Designing a minibinder for a Lachnospiraceae homolog of stage 0 sporulation protein A

Target sequence (possibly one domain of the protein): MEQYRILIVDDHPIVREGLKLIFETEKSIIIEDEASNGAEALALVLAETNKFDLILLDISMPVMDGITFLEQLKDRGISINTMVLTTSDDADDIQAALQAGAKSVLLKDAARKEMIQTVLRTAKGESVLQPELQHILQAKRKLQQDSLLTPKELSVLGRIVKGSASKEIALDMGISERTVKAHLSSIYQKLDVGSRAEAVACAIVRKLVTY

Starting binder: DDRREIRSQFFMAFFIFYIFLDILRERIEENPDDPEFIEELKKAKESLQKLFRNLKKAYKKIKENDDPESAEEFTKAAKEFVEELKKVRKILKR

In silico complex, binder last:
């Protein structure tokens, strides 16, 4: 019978006991060892690099966090399937885990059946991301795309592209020159540019305005 | 900070507790003809419930007072809960 040897890495004893109980109900899973931080986990992996088929990994841990652990494996050319189990639904944390080399990511409050299935699929080399986390990453990507200019900011940007000075823009729009400069500051931040000239170039290249 | 860590630890204990109760219930239902095992599982359930209540009480005190004594009570209750989880898990492996 095919069996997968798992290392559980989590700094909470309560979680480690729960995960062991969950996975011990599945005959194809063997809990081979456990660690309370990334440094302990790394030591176990370096002691015998072919001991584990899958690492079940928490991110937020003392001494060495899970991202650092993943980076250490990558830097050493160690290729073990890793599944991140996290309490964080923060898109930045999920993205960082995937970029560091995690094959799968799952929330710690996932149903037992989903945890077991994700472990088995990940141990076989499949990349798994639960639908809720996929939605969170898609929303982040859309928000980054939609961190676009407001209608007023677009109006200000379009007038800059046409060569209007801030004073002229203020008169045309019926607002203060201070307000125009506040819009410009916001435009520079949203476009990730540091000058009026860069903003104009960005607007033309990205076709953000018609001229 | 220590309060956020204690809160996280308590909520994880909440989820793990109900997982253990659920599995204990399943094993009782799966073994109707083994009264000694059923009795052992029921005692394990009662012990976990008692220790979780103690942990919950300690958590409530931290929310109310947030002093070193309350944190020590929570740490002690959490340690006792973990040790009982280990014992119950061994029973469930039979």
């Amino acid at each position: 019978m095919e069996q997968y040897r798992i290392l559980i890495v989590d700094d909470h004893p309560i979680v480690r006991e729960g995960l062991k109980l969950i996975f011990e109900t599945e005959k194809s899973i063997i809990i081979e060892d456990e660690a309370s931080n990334g440094a302990e986990a790394l030591a176990l992996v370096l002691a015998e690099t072919n001991k584990f088929d899958l690492i079940l990994l928490d991110i937020s841990m003392p001494v060495m966090d899970g991202i650092t652990f993943l980076e250490q494996l990558k830097d050493r050319g160690i290729s073990i399937n890793t599944m991140v189990l996290t309490t964080s639904d923060d898109a930045d944390d999920i993205q960082a885990a995937l970029q560091a080399g995690a094959k799968s990511v799952l929330l710690k409050d996932a149903a037992r059946k989903e945890m077991i299935q994700t472990v088995l699929r990940t141990a076989k080399g499949e990349s798994v991301l639960q639908p809720e986390l996929q939605h969170i990453l898609q929303a982040k990507r859309k928000l980054q795309q939609d961190s676009l200019l407001t209608p007023k900011e677009l109006s200000v940007l379009g007038r800059i592209v046409k060569g209007s000075a801030s004073k002229e823009i203020a008169l045309d729009m019926g607002i203060s020159e201070r307000t125009v400069k506040a819009h410009l500051s916001s435009i520079y931040q949203k476009l990730d540019v540091g000058s009026r000239a860069e903003a104009v170039a960005c607007a033309i290249v990205r076709k953000l305005v018609t001229y | 900070d220590d309060r956020r860590e204690i809160r996280s630890q308590f909520f994880m204990a909440f989820f793990i507790f109900y997982i253990f109760l659920d599995i204990l219930r399943e094993r009782i239902e799966e073994n109707p003809d083994d009264p000694e095992f059923i009795e052992e599982l029921k005692k394990a359930k009662e012990s976990l419930q008692k220790l979780f209540r103690n942990l919950k009480k300690a958590y409530k005190k931290i929310k109310e007072n947030d002093d070193p004594e309350s944190a020590e009570e929570f740490t002690k209750a959490a340690k006792e809960f973990v040790e009982e989880l280990k014992k119950v898990r061994k029973i469930l492996k039979r």

All structures and effects on binding described here are computed, not measured.

Trial 1. Problem: The starting binder is the first working design. What does V82→E + K86→N, in its helix 3, do? Solution: The pair is expected to hurt greatly and is dropped. Binder V82 rests against target P13 and I14, and binder K86 against target E17, but the variant cannot be placed reliably on the target. Putting an acid beside nonpolar residues while removing a positive charge near E17 may be the cause.

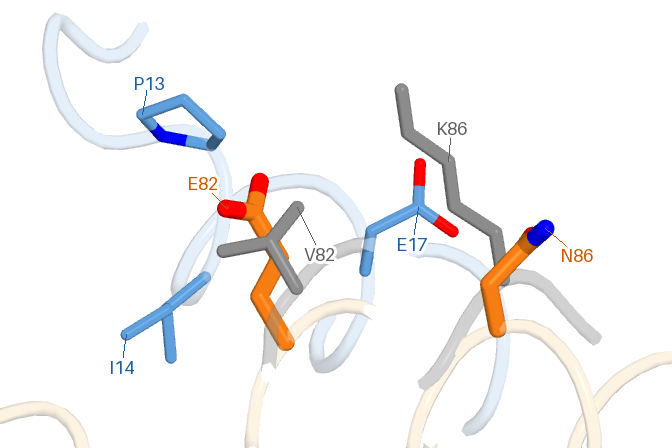
V82→E + K86→N near target P13, I14 and E17, with old side chains gray, new ones orange and target residues blue. Throughout, dashed lines are the polar contacts of just the one model drawn; the text follows the consensus of the predictions, so the two can differ.

Trial 2. Problem: How does the binder fare with E5→L + A13→G + I19→L in helix 1, plus R89→Q in helix 3? Solution: These changes are expected to hurt badly, so none stays. Binder L19 adds a contact with target M115, but L5 loses the hydrogen bond to target H12, and G13 only grazes target I14. Binder Q89 trades salt bridges with target E17 and E24 for a hydrogen bond to E24. The lost charge pairing is a plausible cost, as is glycine's tendency to loosen helices.

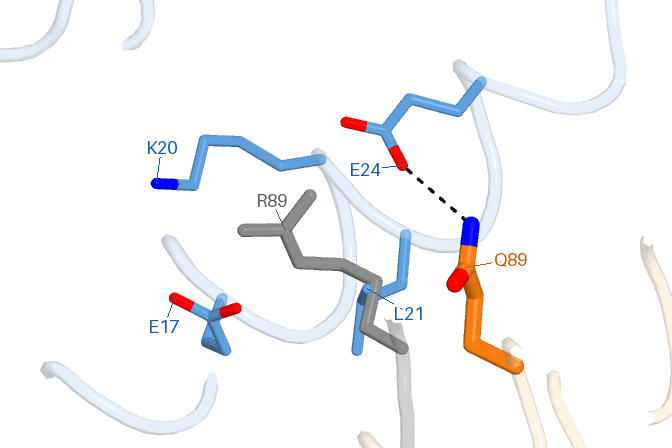
R89→Q beside target E17, K20, L21 and E24.

Trial 3. Problem: What follows from I19→P + F20→Q in helix 1? Solution: This is expected to hurt, and the working design stands. Binder P19 still meets target I22 but no longer R112, which also loses its salt bridge with binder D22. Binder Q20 keeps target L21 and hydrogen-bonds to the G18 backbone, but gives up E17. Proline lacks the backbone NH a helix needs, so local distortion may contribute.

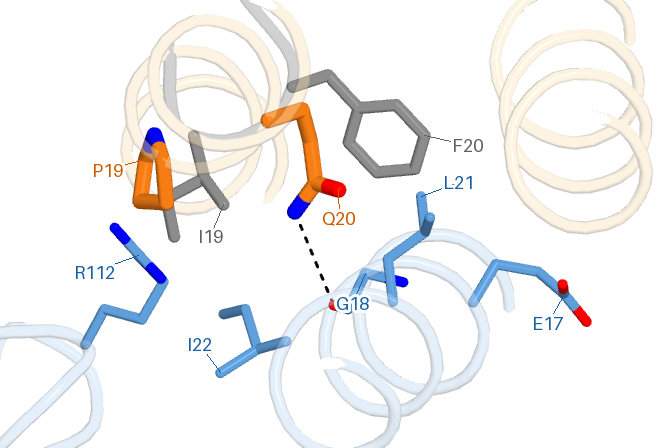
I19→P + F20→Q with target E17, G18, L21, I22 and R112.

Trial 4. Problem: What is the effect of V82→I + L85→Y in binder helix 3? Solution: The changes are expected to hurt severely and are discarded. Binder I82 extends to target E17, while Y85 loses target I14. The whole binder shifts, separating its I16 from target I14 and its I19 from target I22. Perhaps the added bulk does not fit the original arrangement.

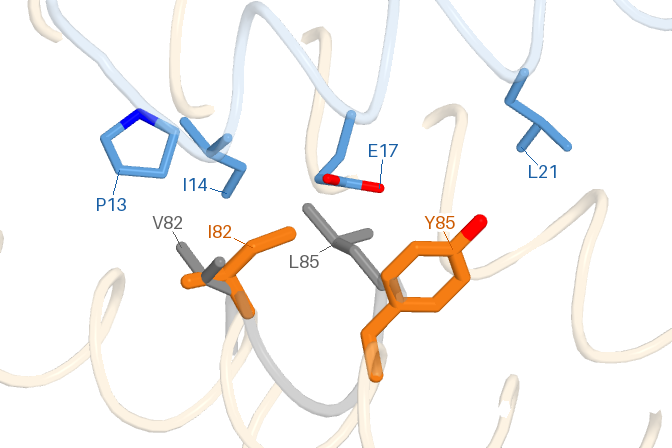
V82→I + L85→Y near target P13, I14, E17 and L21.

Trial 5. Problem: Does S8→T + I16→V, in helix 1, alter predicted binding? Solution: It is expected to help, and the variant becomes the working design. Binder T8 brushes target H12, where serine had no lasting contact. The smaller V16 lies against target I14 and G18 as isoleucine did, and binder L85 loses I14. Valine may sit more comfortably there, but the contacts do not really explain the gain.

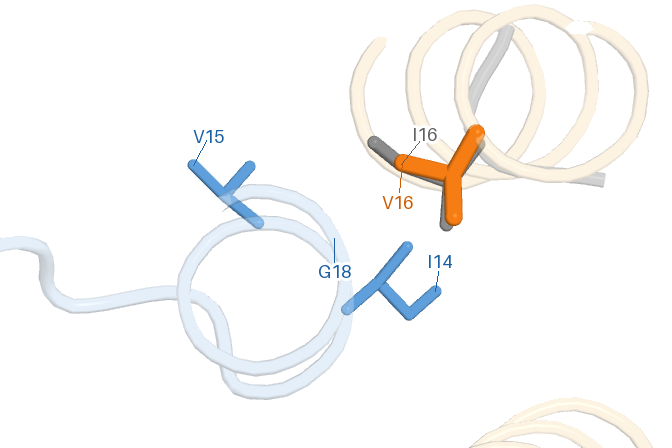
I16→V facing target I14, V15 and G18.

Trial 6. Problem: What happens with A13→L + I23→V in helix 1? Solution: The pair is expected to hurt substantially and is rejected. Binder A13 adjoins target I14, and binder I23 lies against target L21 and R112; the variant yields no trustworthy complex. Leucine could crowd the first site, or valine could underfill the second.

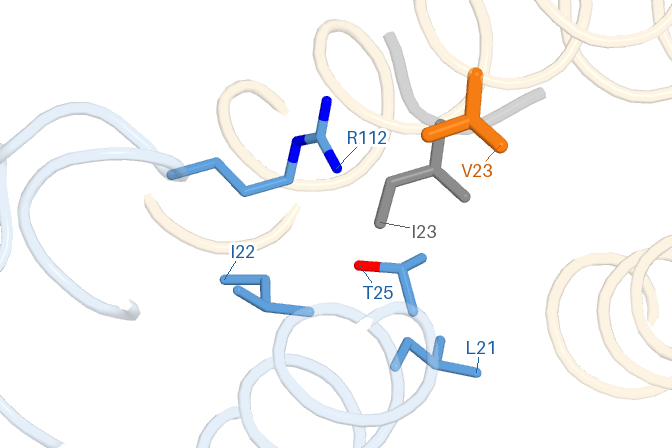
I23→V among target L21, I22, T25 and R112.

Trial 7. Problem: How does I23→V + V82→Y, spanning helices 1 and 3, compare with the working design? Solution: It is expected to hurt a great deal, so neither change is kept. Binder V23 retains target L21 and R112, and Y82 adds target E17 to P13 and I14. Binder L85 swaps target E17 for I14, while R89 fits less closely against target E24. These small differences leave so large a loss unexplained.

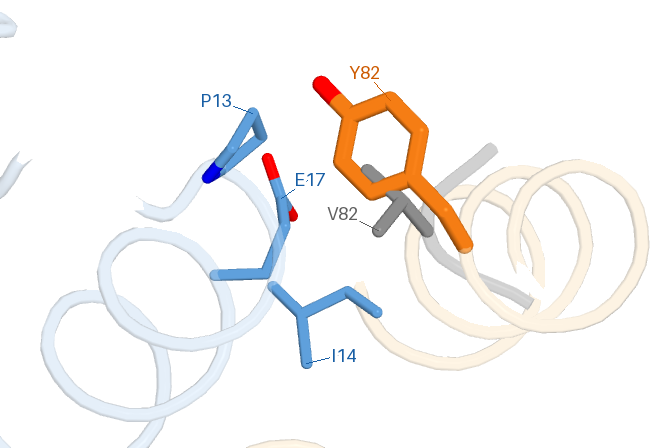
V82→Y beside target P13, I14 and E17.

Trial 8. Problem: What comes of F11→W + F15→Y + V16→N in helix 1, plus R89→K in helix 3? Solution: The set is expected to hurt heavily and is left behind. No dependable binding arrangement emerges. In the working design, binder F11 has no steady partner, F15 meets target K108, D109 and M115, V16 covers target I14 and G18, and R89 pairs with target E17 and E24. Burying polar asparagine at 16 is one possible cause among several.

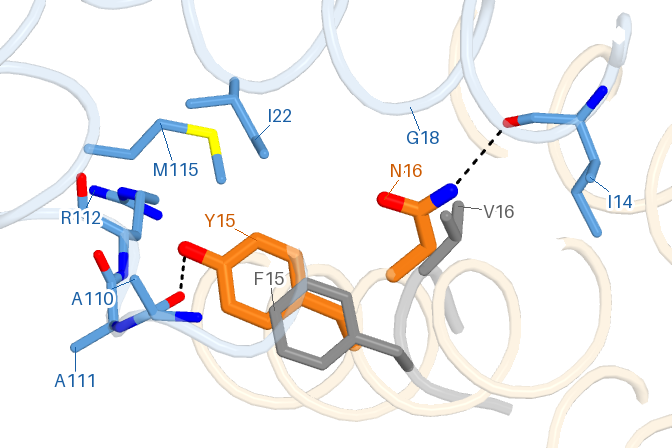
F15→Y + V16→N with target I14, G18, I22, A110, A111, R112 and M115.

Trial 9. Problem: What does F15→W alone do in helix 1? Solution: Tryptophan is expected to help, and it joins the working design. It keeps phenylalanine's contacts with target K108, D109 and M115 and adds hydrogen bonding to the loop backbone at K108 and A110. Binder M12 also gains contact with target K108. The gain belongs to this one change, probably because the indole combines a broad ring with an NH donor that phenylalanine lacks.

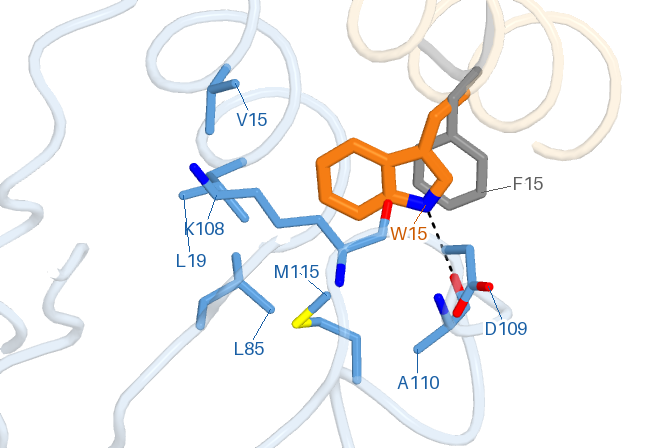
F15→W near target V15, L19, L85, K108, D109, A110 and M115.

Trial 10. Problem: How does F20→M + I23→V + V82→T + L85→M, across helices 1 and 3, perform? Solution: Together these are expected to hurt greatly, leaving the working design unchanged. Binder M20 and V23 keep their partners, and M85 gains target I14, but T82 trades I14 for target E17. Binder V16 also loses I14, and W15 loses its hydrogen bond to target K108. Poorer cover of I14 may matter, and I23→V again accompanies a large loss.

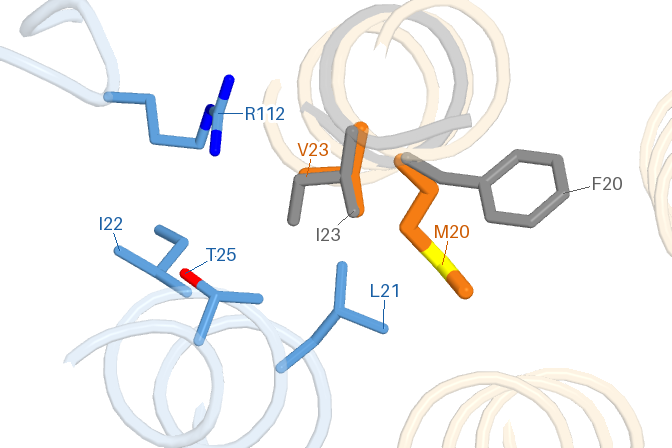
F20→M + I23→V beside target L21, I22, T25 and R112.

Trial 11. Problem: What results from I23→T in helix 1, plus V82→Y + L85→V + R89→Q in helix 3? Solution: This combination is expected to hurt badly and is not adopted. The binder's placement becomes too uncertain to assign contacts. Smaller side chains at binder 23 and 85 may thin the packing at target L21 and E17, and glutamine cannot reproduce arginine's salt bridges with target E17 and E24.

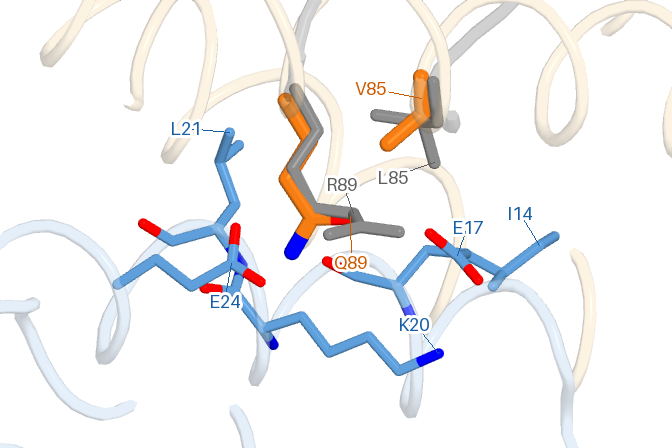
L85→V + R89→Q, with the variant laid onto the earlier design's pose, near target I14, E17, K20, L21 and E24.

Trial 12. Problem: What is the outcome of M12→E + D22→E in helix 1, plus A78→D + V82→Y in helix 3? Solution: The changes are expected to help, and all enter the working design. Binder E12 keeps methionine's contacts with target V15 and K108, reaches T87, and adds a salt bridge to K108 and a hydrogen bond to H12, despite nearby target acids D10 and D58. Binder D78, previously an alanine with no steady partner, also hydrogen-bonds to H12, while E5 stops doing so. Binder Y82 spans target P13, I14 and E17, but E22 loses the salt bridge to target R112. The new polar pairings may drive the gain, though none is isolated. Since Y82 is tolerated here, suspicion for trial 7 shifts toward I23→V.

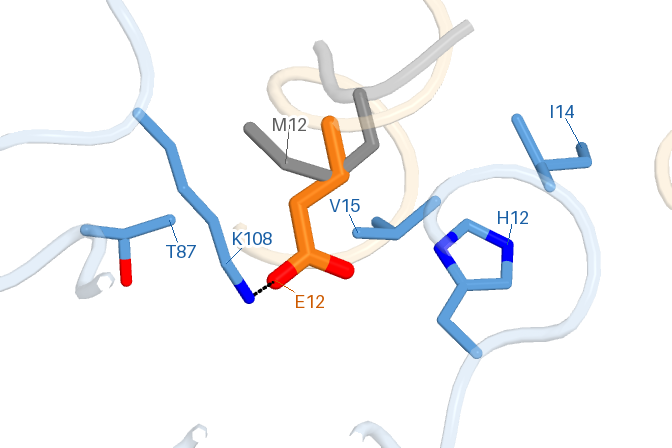
M12→E among target H12, I14, V15, T87 and K108.

Trial 13. Problem: What does E12→S + A13→L + W15→Y in helix 1, plus K93→Y in helix 3, do? Solution: It is expected to hurt sharply and is set aside. Binder S12 loses glutamate's polar pairings and scarcely reaches target V15. Binder Y15 keeps target D109 and the A110 hydrogen bond but gives up target L85, K108 and M115. Binder L13 still meets target I14, and Y93 adds target L21 and T25. Shrinking both side chains that engage target K108 likely outweighs those additions.

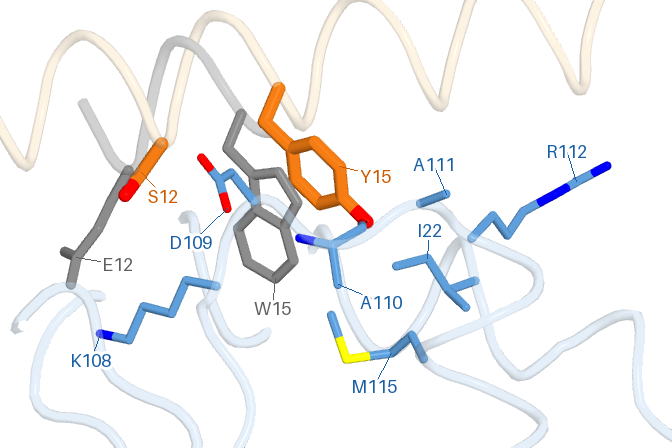
E12→S + W15→Y with target I22, K108, D109, A110, A111, R112 and M115.

Trial 14. Problem: How does D78→S alone, in helix 3, affect the design? Solution: It is expected to make little difference, and the working design keeps D78. Serine loses the hydrogen bond to target H12 and only skims H12 and I14. That bond therefore seems dispensable and is unlikely to account for the gain in trial 12.

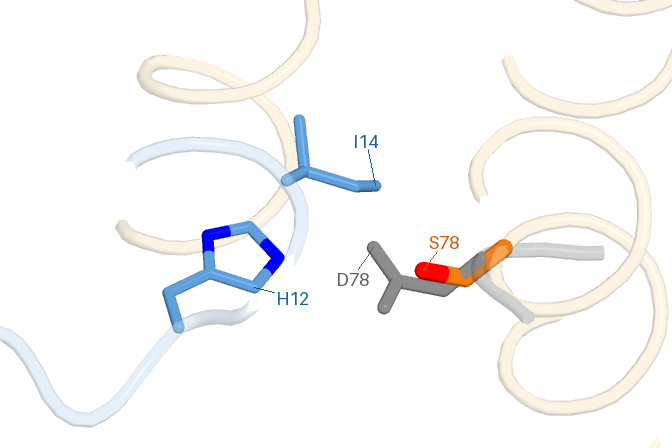
D78→S next to target H12 and I14.

Trial 15. Problem: What follows from Q9→R + F20→Y in helix 1, plus Y82→F + K86→Q in helix 3? Solution: Predicted binding stays about level, so the changes are not carried forward. Binder R9 adds a salt bridge to target D11. Binder Y20 still meets target L21, F82 covers target P13, I14 and E17, and Q86 stays against E17. Neither the hydroxyl at 82 nor the charge at 86 appears essential, although opposing effects could cancel.

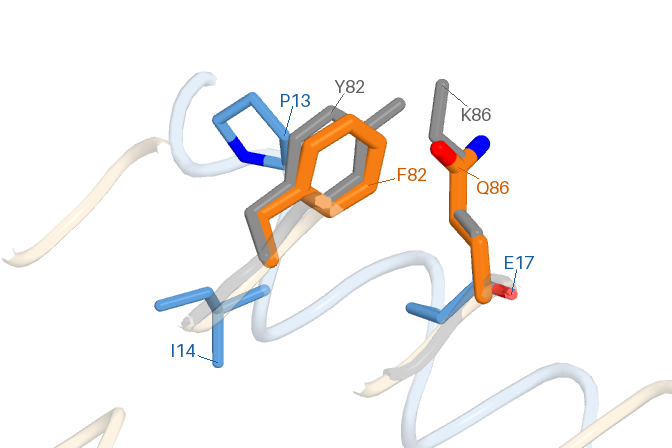
Y82→F + K86→Q beside target P13, I14 and E17.

The best design is the one from trial 12, carrying S8→T + M12→E + F15→W + I16→V + D22→E + A78→D + V82→Y. It has a confidently modelled interface and is predicted to bind far better than the starting binder.

Final binder: DDRREIRTQFFEAFWVFYIFLEILRERIEENPDDPEFIEELKKAKESLQKLFRNLKKAYKKIKENDDPESAEEFTKADKEFYEELKKVRKILKR

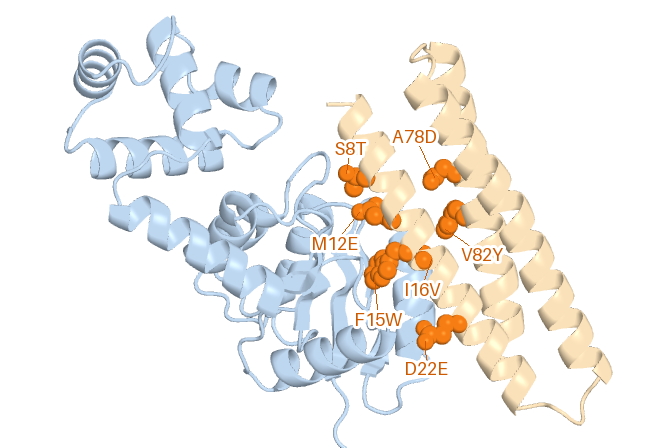
The final complex, with the target pale blue, the binder pale orange and side chains that differ from the start as orange spheres.

For this target, the predictions favor a binder whose helices 1 and 3 cover the nonpolar stretch of target P13, I14, G18, L21 and I22. That cover comes from small binder residues at 13 and 16, aliphatic ones at 19, 23, 85 and 92, and rings at 20, 81 and 82. Beside target K108, they favor tryptophan at binder 15, the only gain traced to a single change, and glutamate at 12. Binder R89 supplies positive charge for target E17 and E24, and binder E26 negative charge for target R112. Binder positions 9, 78 and 86 look more forgiving.

The predictions disfavor shrinking binder I23, replacing A13, L85 or R89, and putting proline at 19, tyrosine at 15, or glutamate or threonine at 82. Each of these was tried only alongside other changes, so they are cautions rather than established causes.